# Side-chain substitutions in a nanobody directed at ribosomal protein eL30

The surface covered by the binder consisted of a short helix and the loop that follows it, together presenting a largely nonpolar patch. The target was large ribosomal subunit protein eL30 from an unclassified Candidatus Bathyarchaeota archaeon, and the binder was a 115-residue nanobody. All structures and changes in binding described here were computed, and none was measured.

Target sequence: MDVDKAIATAVRTGKVMFGSNSALQSARTGRAKMIIVASNCPERIRKDIEYYCKLSKVPLLVYKGSSVDLAAVCGKPFLVAALTIRDPGDSDILKLAENNAEEIQGGAS

Starting nanobody: QVQLQESGGGLVQPGGSLRLSCAASGSISSILLMGWYRQPPGKQREWVATITSSGTKLYADSVKGRFAISRDNAKNTVYLQMNDLKPEDTAVYYCNAEQEGSKSWGQGTQVTVSS

The predicted pose of the binder on its target:
Amino acid sequence: MDVDKAIATAVRTGKVMFGSNSALQSARTGRAKMIIVASNCPERIRKDIEYYCKLSKVPLLVYKGSSVDLAAVCGKPFLVAALTIRDPGDSDILKLAENNAEEIQGGAS
Amino acid sequence: QVQLQESGGGLVQPGGSLRLSCAASGSISSILLMGWYRQPPGKQREWVATITSSGTKLYADSVKGRFAISRDNAKNTVYLQMNDLKPEDTAVYYCNAEQEGSKSWGQGTQVTVSS
Repeated sequence: MDVDKAIATAVRTGKVMFGSNSALQSARTGRAKMIIVASNCPERIRKDIEYYCKLSKVPLLVYKGSSVDLAAVCGKPFLVAALTIRDPGDSDILKLAENNAEEIQGGAS
Repeated sequence: QVQLQESGGGLVQPGGSLRLSCAASGSISSILLMGWYRQPPGKQREWVATITSSGTKLYADSVKGRFAISRDNAKNTVYLQMNDLKPEDTAVYYCNAEQEGSKSWGQGTQVTVSS
């Protein structure tokens, strides 16, 4: 599966929120299908998101690329340290959660 | 503290071309995104184009195929080549730069496209 294509499709056809604050809030409430964090998401924020995702059983993907790479994939003119997938749309992104997020590498090799 | 200086704006007839320049100075080593926004008369500022530190180029739909963003790393300068200009491209064009945790803006340069 091409992770970059799946993310781009979810952004185009689904319901996606951007930002580490919205991701943290979504992780706390469990109101997300998946949360994705960039490799350079600040450690304190990433650890908080990881903690709440574990408690709320929200799948978490650590994207291989940085926040600038994730911005490019999402087609956004701002840095993306984290994003929240509320609705995957036409994307197969949620299949990554079925295969254990730790084994999934973001970005084209 | 990044300082941005735009230049290259002016008056041009429909179908004409202009090239905008944005020179960055100051704490520039950590700039991750540079780009252009514009504010048409009486409207809100809107995004035009962005180039990432890795060289990826992004464009608003309204300018795809007519505008081209590029970068000269030696001069820390980003360019916006604007071709086939239309009256609706009339706006103040602002350069911006984004570092982790902060954004910087230039003062803007006027582009006027009129018959």

Residues were numbered sequentially along each chain, not by an antibody scheme, and every substitution was in the binder. At the outset, the binder's L33 (CDR1) lay against target V68, F78 and L79, while L32 (CDR1) and E98 (CDR3) also met L79. Framework W47 and CDR2 T50 rested on target P77. Further along CDR2, T52, T56 and L58 met target V68, A72 and G75, respectively.

## Trial 1: L58D/K103Y

L58D/K103Y was predicted to render the binder far less sticky toward the target. L58 had covered target G75, and CDR3 K103 had grazed target F78. The variant could not be placed reliably, leaving its contacts unknown. A charged aspartate may have been a poor replacement for leucine's nonpolar cover.

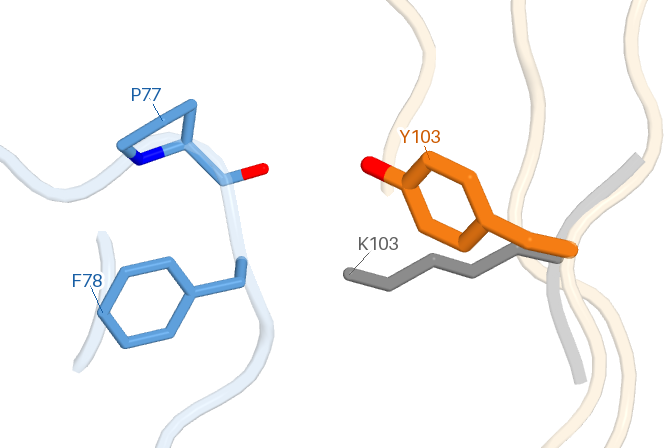
K103Y overlaid on the earlier pose near target P77 and F78, with the old side chain gray, the new one orange and target residues blue. Each close-up shows one of several predicted models, with close polar atoms joined by dashes; the text follows the consensus of the predictions, so the two can differ.

## Trial 2: S54G/Q99E

With S54G/Q99E in place, the target was predicted to be engaged better than by the starting design. Position 54 in CDR2 lost a marginal contact with target D69, while position 99 in CDR3 still only brushed target L79. The unchanged E100 gained a hydrogen bond to target S67, suggesting an indirect benefit through loop positioning. Both substitutions were carried forward.

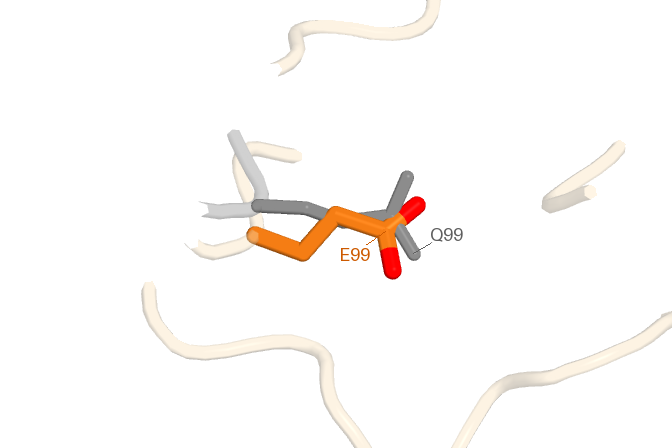
Q99E, with no target residue near enough to be drawn.

## Trial 3: L33M/K103E

Compared with the best design so far, L33M/K103E produced much looser predicted binding. L33 had rested on target F78 and L79, whereas K103 no longer touched the target consistently. No dependable pose emerged, and since methionine preserves nonpolar character, the contacts offered no clear explanation.

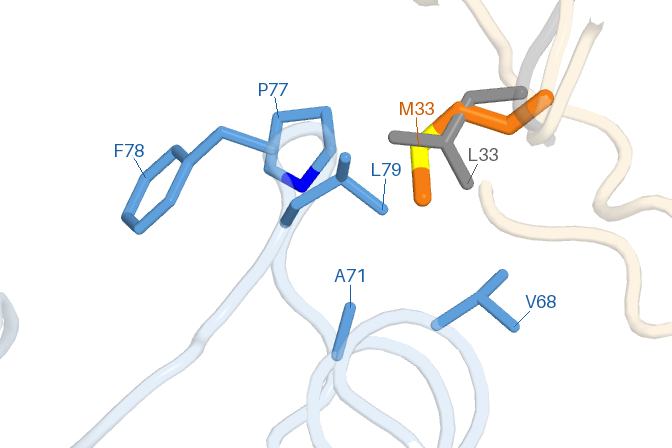
L33M overlaid on the earlier pose among target V68, P77, F78 and L79.

## Trial 4: L32F/T52A/S53Y

L32F/T52A/S53Y was expected to decrease affinity sharply. L32 had lain against target V68 and L79, T52 also met V68, and CDR2 S53 skimmed it. The variant's position was uncertain. Adding two rings while shortening threonine may have spoiled the fit around that valine.

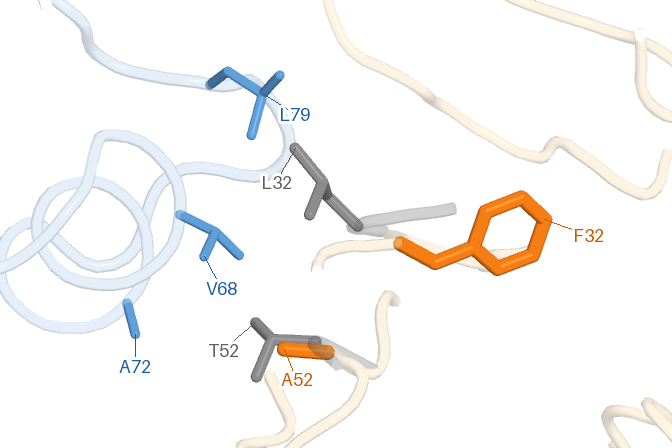
L32F and T52A overlaid on the earlier pose beside target V68, A72 and L79.

## Trial 5: S53W/E99V

In the model, S53W/E99V appeared to leave the binder far worse at binding the target. S53 and E99 had only light contacts, with target V68 and L79 respectively, yet the variant found no settled orientation. Nonpolar side chains near nonpolar target residues were thus not enough to secure a gain.

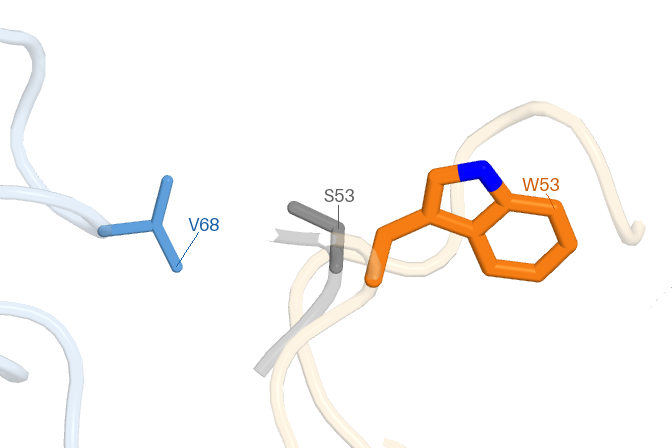
S53W overlaid on the earlier pose near target V68.

## Trial 6: S53G/E98D

The S53G/E98D variant was predicted to perform far worse against the target than the best design so far. Glycine removed the side chain at the edge of target V68, and aspartate shortened the one lying on target L79. Lost reach at position 98 was a plausible cause, although the new pose was too uncertain to confirm it.

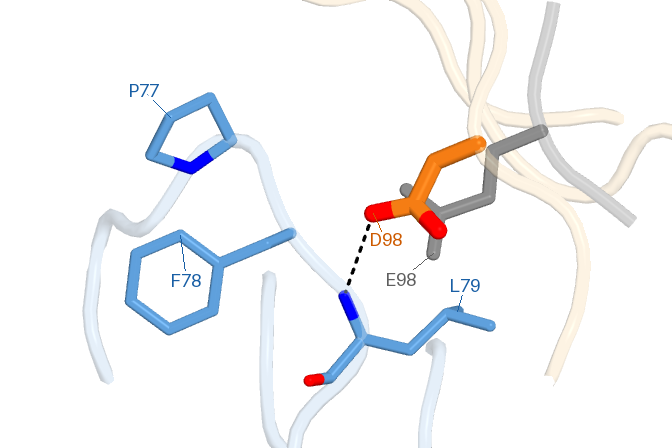
E98D beside target P77, F78 and L79.

## Trial 7: L33I/S53D

L33I/S53D made the modelled binder much less sticky, and it could not be positioned with confidence. Isoleucine branches closer to the backbone than leucine, which may have altered the fit against target F78 and L79. Aspartate simultaneously brought a charge near target V68.

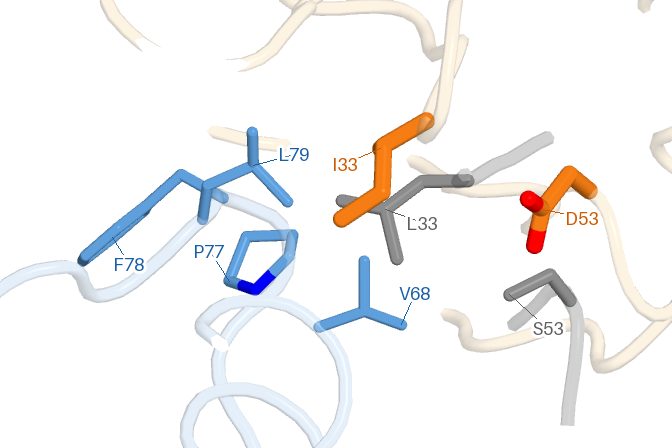
L33I and S53D with target V68, P77, F78 and L79.

## Trial 8: L32I/L33T/E98D

With L32I/L33T/E98D in place, predicted engagement was far poorer than for the best design so far. All the replaced residues had touched target L79, with L32 also reaching V68 and L33 reaching F78. No trustworthy arrangement was found, perhaps because shorter or differently branched side chains could not enclose L79.

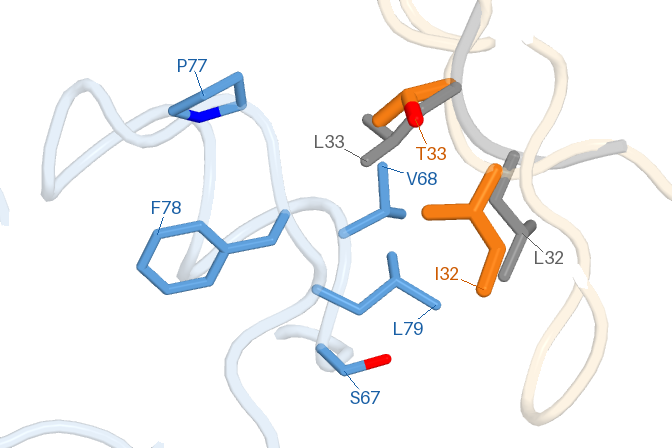
L33T and L32I overlaid on the earlier pose near target V68, F78 and L79.

## Trial 9: L32Y/L58G/E100R

L32Y/L58G/E100R gave far looser computed binding than the best design so far. It enlarged the residue against target V68 and L79, removed the side chain over G75, and reversed the charge of the hydrogen-bond partner of S67. The resulting pose was unreliable, and any of these changes could have been responsible.

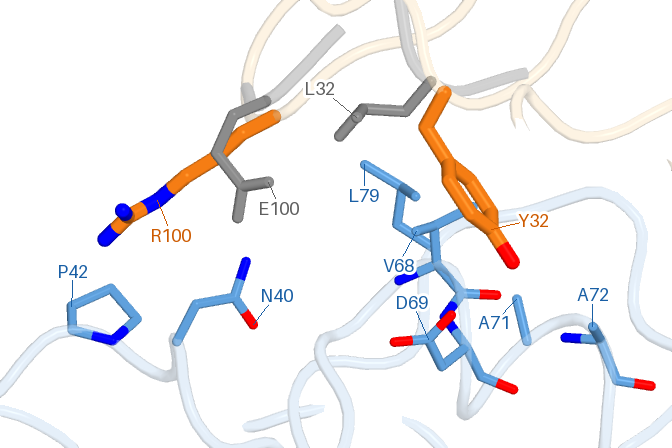
L32Y and E100R overlaid on the earlier pose near target N40, V68 and L79.

## Trial 10: L33D/S53A

Under L33D/S53A, affinity was predicted to fall steeply, and no clear binding arrangement remained. Alanine only removed a hydroxyl at the margin of target V68. Aspartate was the likelier cause, since burying a carboxylate against target F78 and L79 would strip it of water without supplying a partner.

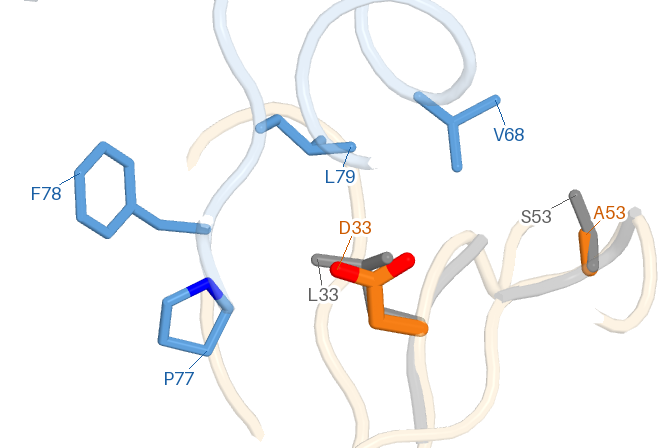
L33D and S53A overlaid on the earlier pose beside target V68, F78 and L79.

## Trial 11: T50M/T56I/E100H

In the model, T50M/T56I/E100H left the binder much worse at binding. The threonines had met target P77 and A72, respectively, and E100 had bonded to target S67. Crowding or loss of that bond could have contributed, but the variant's placement was too doubtful to distinguish them.

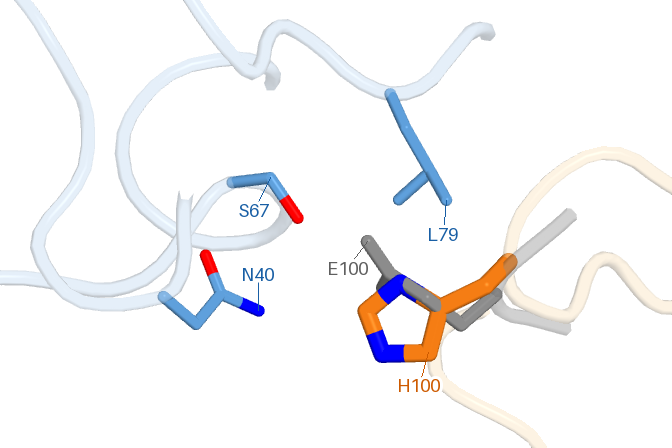
E100H near target N40, S67 and L79.

## Trial 12: L33F/E98D

The L33F/E98D variant fell far short of the best design so far in predicted binding. A rigid ring replaced the leucine against target F78 and L79, while a neighbouring contact residue on L79 was shortened. No credible pose resulted. E98D had now appeared repeatedly in poor variants, though never alone.

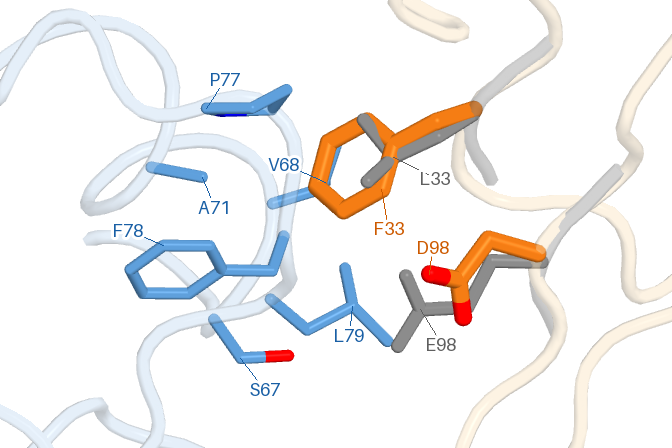
L33F and E98D overlaid on the earlier pose among target V68, P77, F78 and L79.

## Trial 13: L33F/T52S/E99I

L33F/T52S/E99I was predicted to make the binder far less sticky, again with an unresolved pose. Besides placing a ring against target F78 and L79, it removed a methyl group beside V68 and a charge at the fringe of L79. Phenylalanine at position 33 thus fared poorly even with E98 intact.

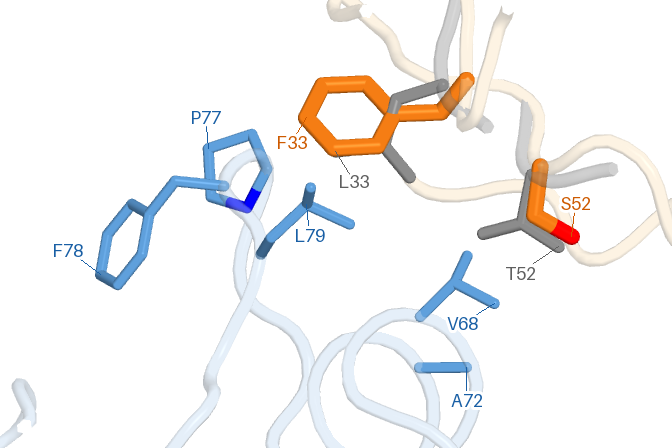
L33F and T52S overlaid on the earlier pose near target V68, F78 and L79.

## Trial 14: L33M/E98K/G101Y

With L33M/E98K/G101Y in place, the target was predicted to be engaged far better than by the best design so far. M33 kept the leucine's contacts with target F78 and L79 and extended to V68 and P77, as a flexible, unbranched chain might. Where E98 had rested on L79, K98 lay along F78 and donated a hydrogen bond to the backbone of P77. Y101 in CDR3 lightly touched target P42, where glycine had made no lasting contact.

All three substitutions were carried forward. Because L33M had also been part of the poor variant in trial 3, its value probably depended on the accompanying residues.

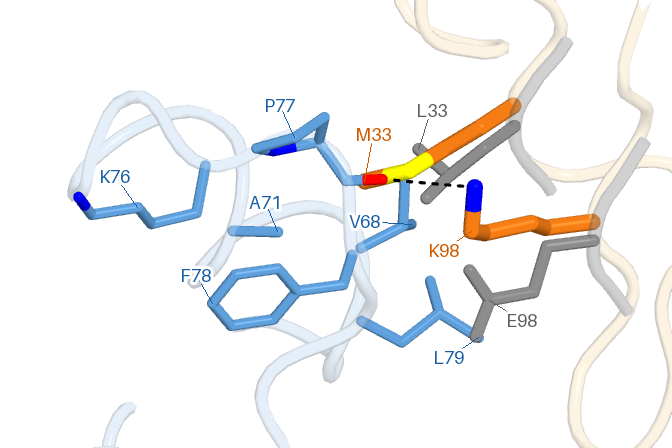
L33M and E98K with target V68, P77, F78 and L79.

## Trial 15: L32I/T56S

Relative to the best design so far, L32I/T56S produced much looser predicted binding and an ill-defined pose. L32 had bridged target V68 and L79, and T56 had rested on target A72. That such conservative changes were costly suggested a need for close shape matching at one or both sites.

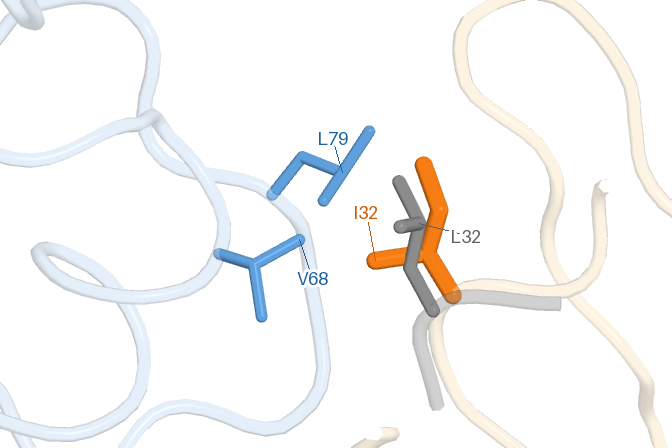
L32I beside target V68 and L79.

## Trial 16: K57L/K103E

K57L/K103E was expected to increase affinity. Neither position 57 in CDR2 nor position 103 touched the target consistently before or after, and K98 lost its hydrogen bond to the backbone of target P77, so the contacts did not explain the gain. Both substitutions were retained. The design now contained L33M/K103E, the pair that had fared poorly in trial 3 on a different background.

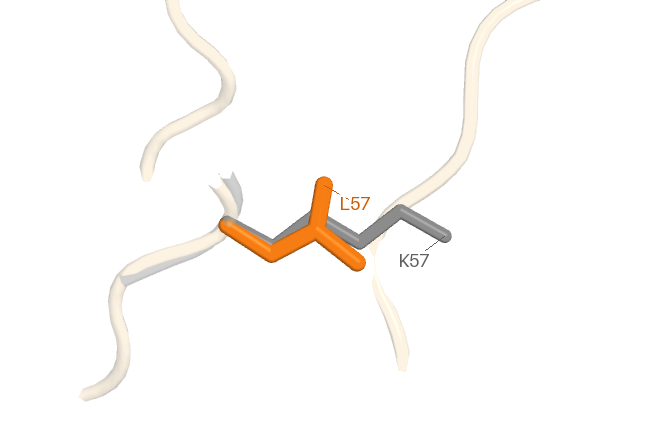
K57L, with no target residue within drawing range.

## Trial 17: T52S/Y101F

In the model, T52S/Y101F left the binder far worse at binding the target. F101 sat more firmly on target P42 than tyrosine had, but S52 only grazed target V68, which threonine had pressed against. The missing methyl group probably outweighed the added contact, although loss of the tyrosine hydroxyl could also have mattered.

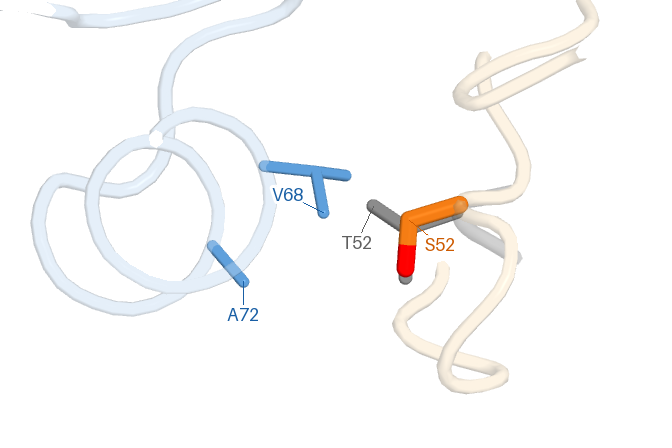
T52S beside target V68 and A72.

## Trial 18: S53D/L58F

The S53D/L58F variant was predicted to perform far worse than the best design so far. L58 had by now been lying across target G75 and K76, and S53 still skimmed target V68. A ring may have fitted the loop poorly, or the charge may have been unwelcome near valine; the pose was too uncertain to tell.

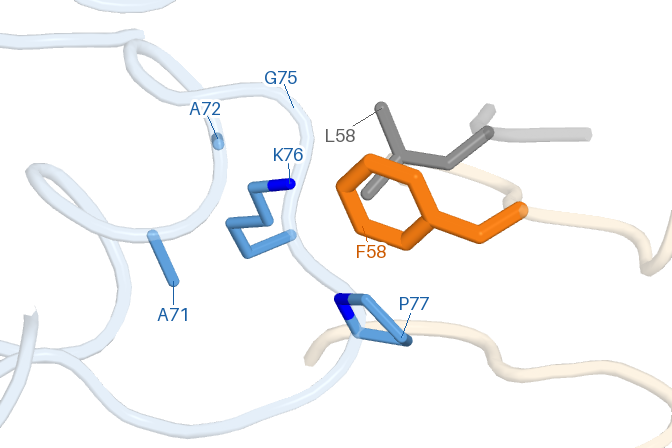
L58F near target A72, G75, K76 and P77.

## Trial 19: S53I/E100Y

S53I/E100Y rendered the binder much less sticky in the prediction. I53 made fuller contact with target V68 than serine had, and Y100 lay against target N40 and P42, bonding to the backbone of N40. However, E100's hydrogen bonds to N40 and S67 were gone, and the added nonpolar contact apparently did not compensate.

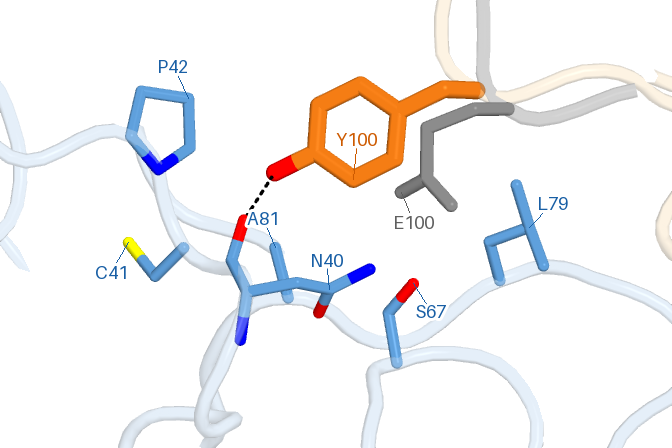
E100Y among target N40, P42, S67 and L79.

## The resulting design and the target's preferences

The best design overall came from trial 16 and carried L33M/S54G/K57L/E98K/Q99E/G101Y/K103E. It was predicted to bind far better than the starting nanobody, with a confidently modelled interface.

Final nanobody: QVQLQESGGGLVQPGGSLRLSCAASGSISSILMMGWYRQPPGKQREWVATITSGGTLLYADSVKGRFAISRDNAKNTVYLQMNDLKPEDTAVYYCNAKEEYSESWGQGTQVTVSS

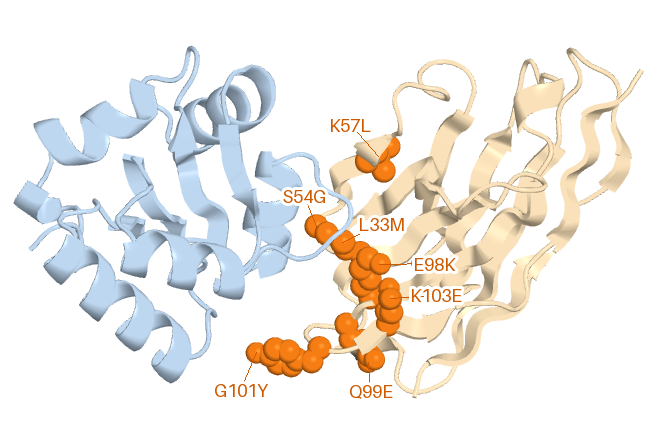
The final complex, with the target pale blue, the binder pale orange and side chains differing from the start as orange spheres.

The predictions favored a closely fitted nonpolar core over target V68, P77, F78 and L79. In the binder this meant leucine at 32, a flexible methionine at 33, the long chain of lysine at 98 along F78, and the untested W47 on P77. Around that core, they favored threonines at 52 and 56 against target V68 and A72, leucine at 58 over G75 and K76, and glutamate at 100 as a hydrogen-bond partner for N40 and S67.

Since substitutions were always combined, the warnings for individual positions remained inferences. The predictions argued against aromatic or β-branched residues at 32 and 33, aspartate at 33 or 98, trimming either of those threonines, replacing S53 or L58, and trading E100's hydrogen bonds for greater bulk.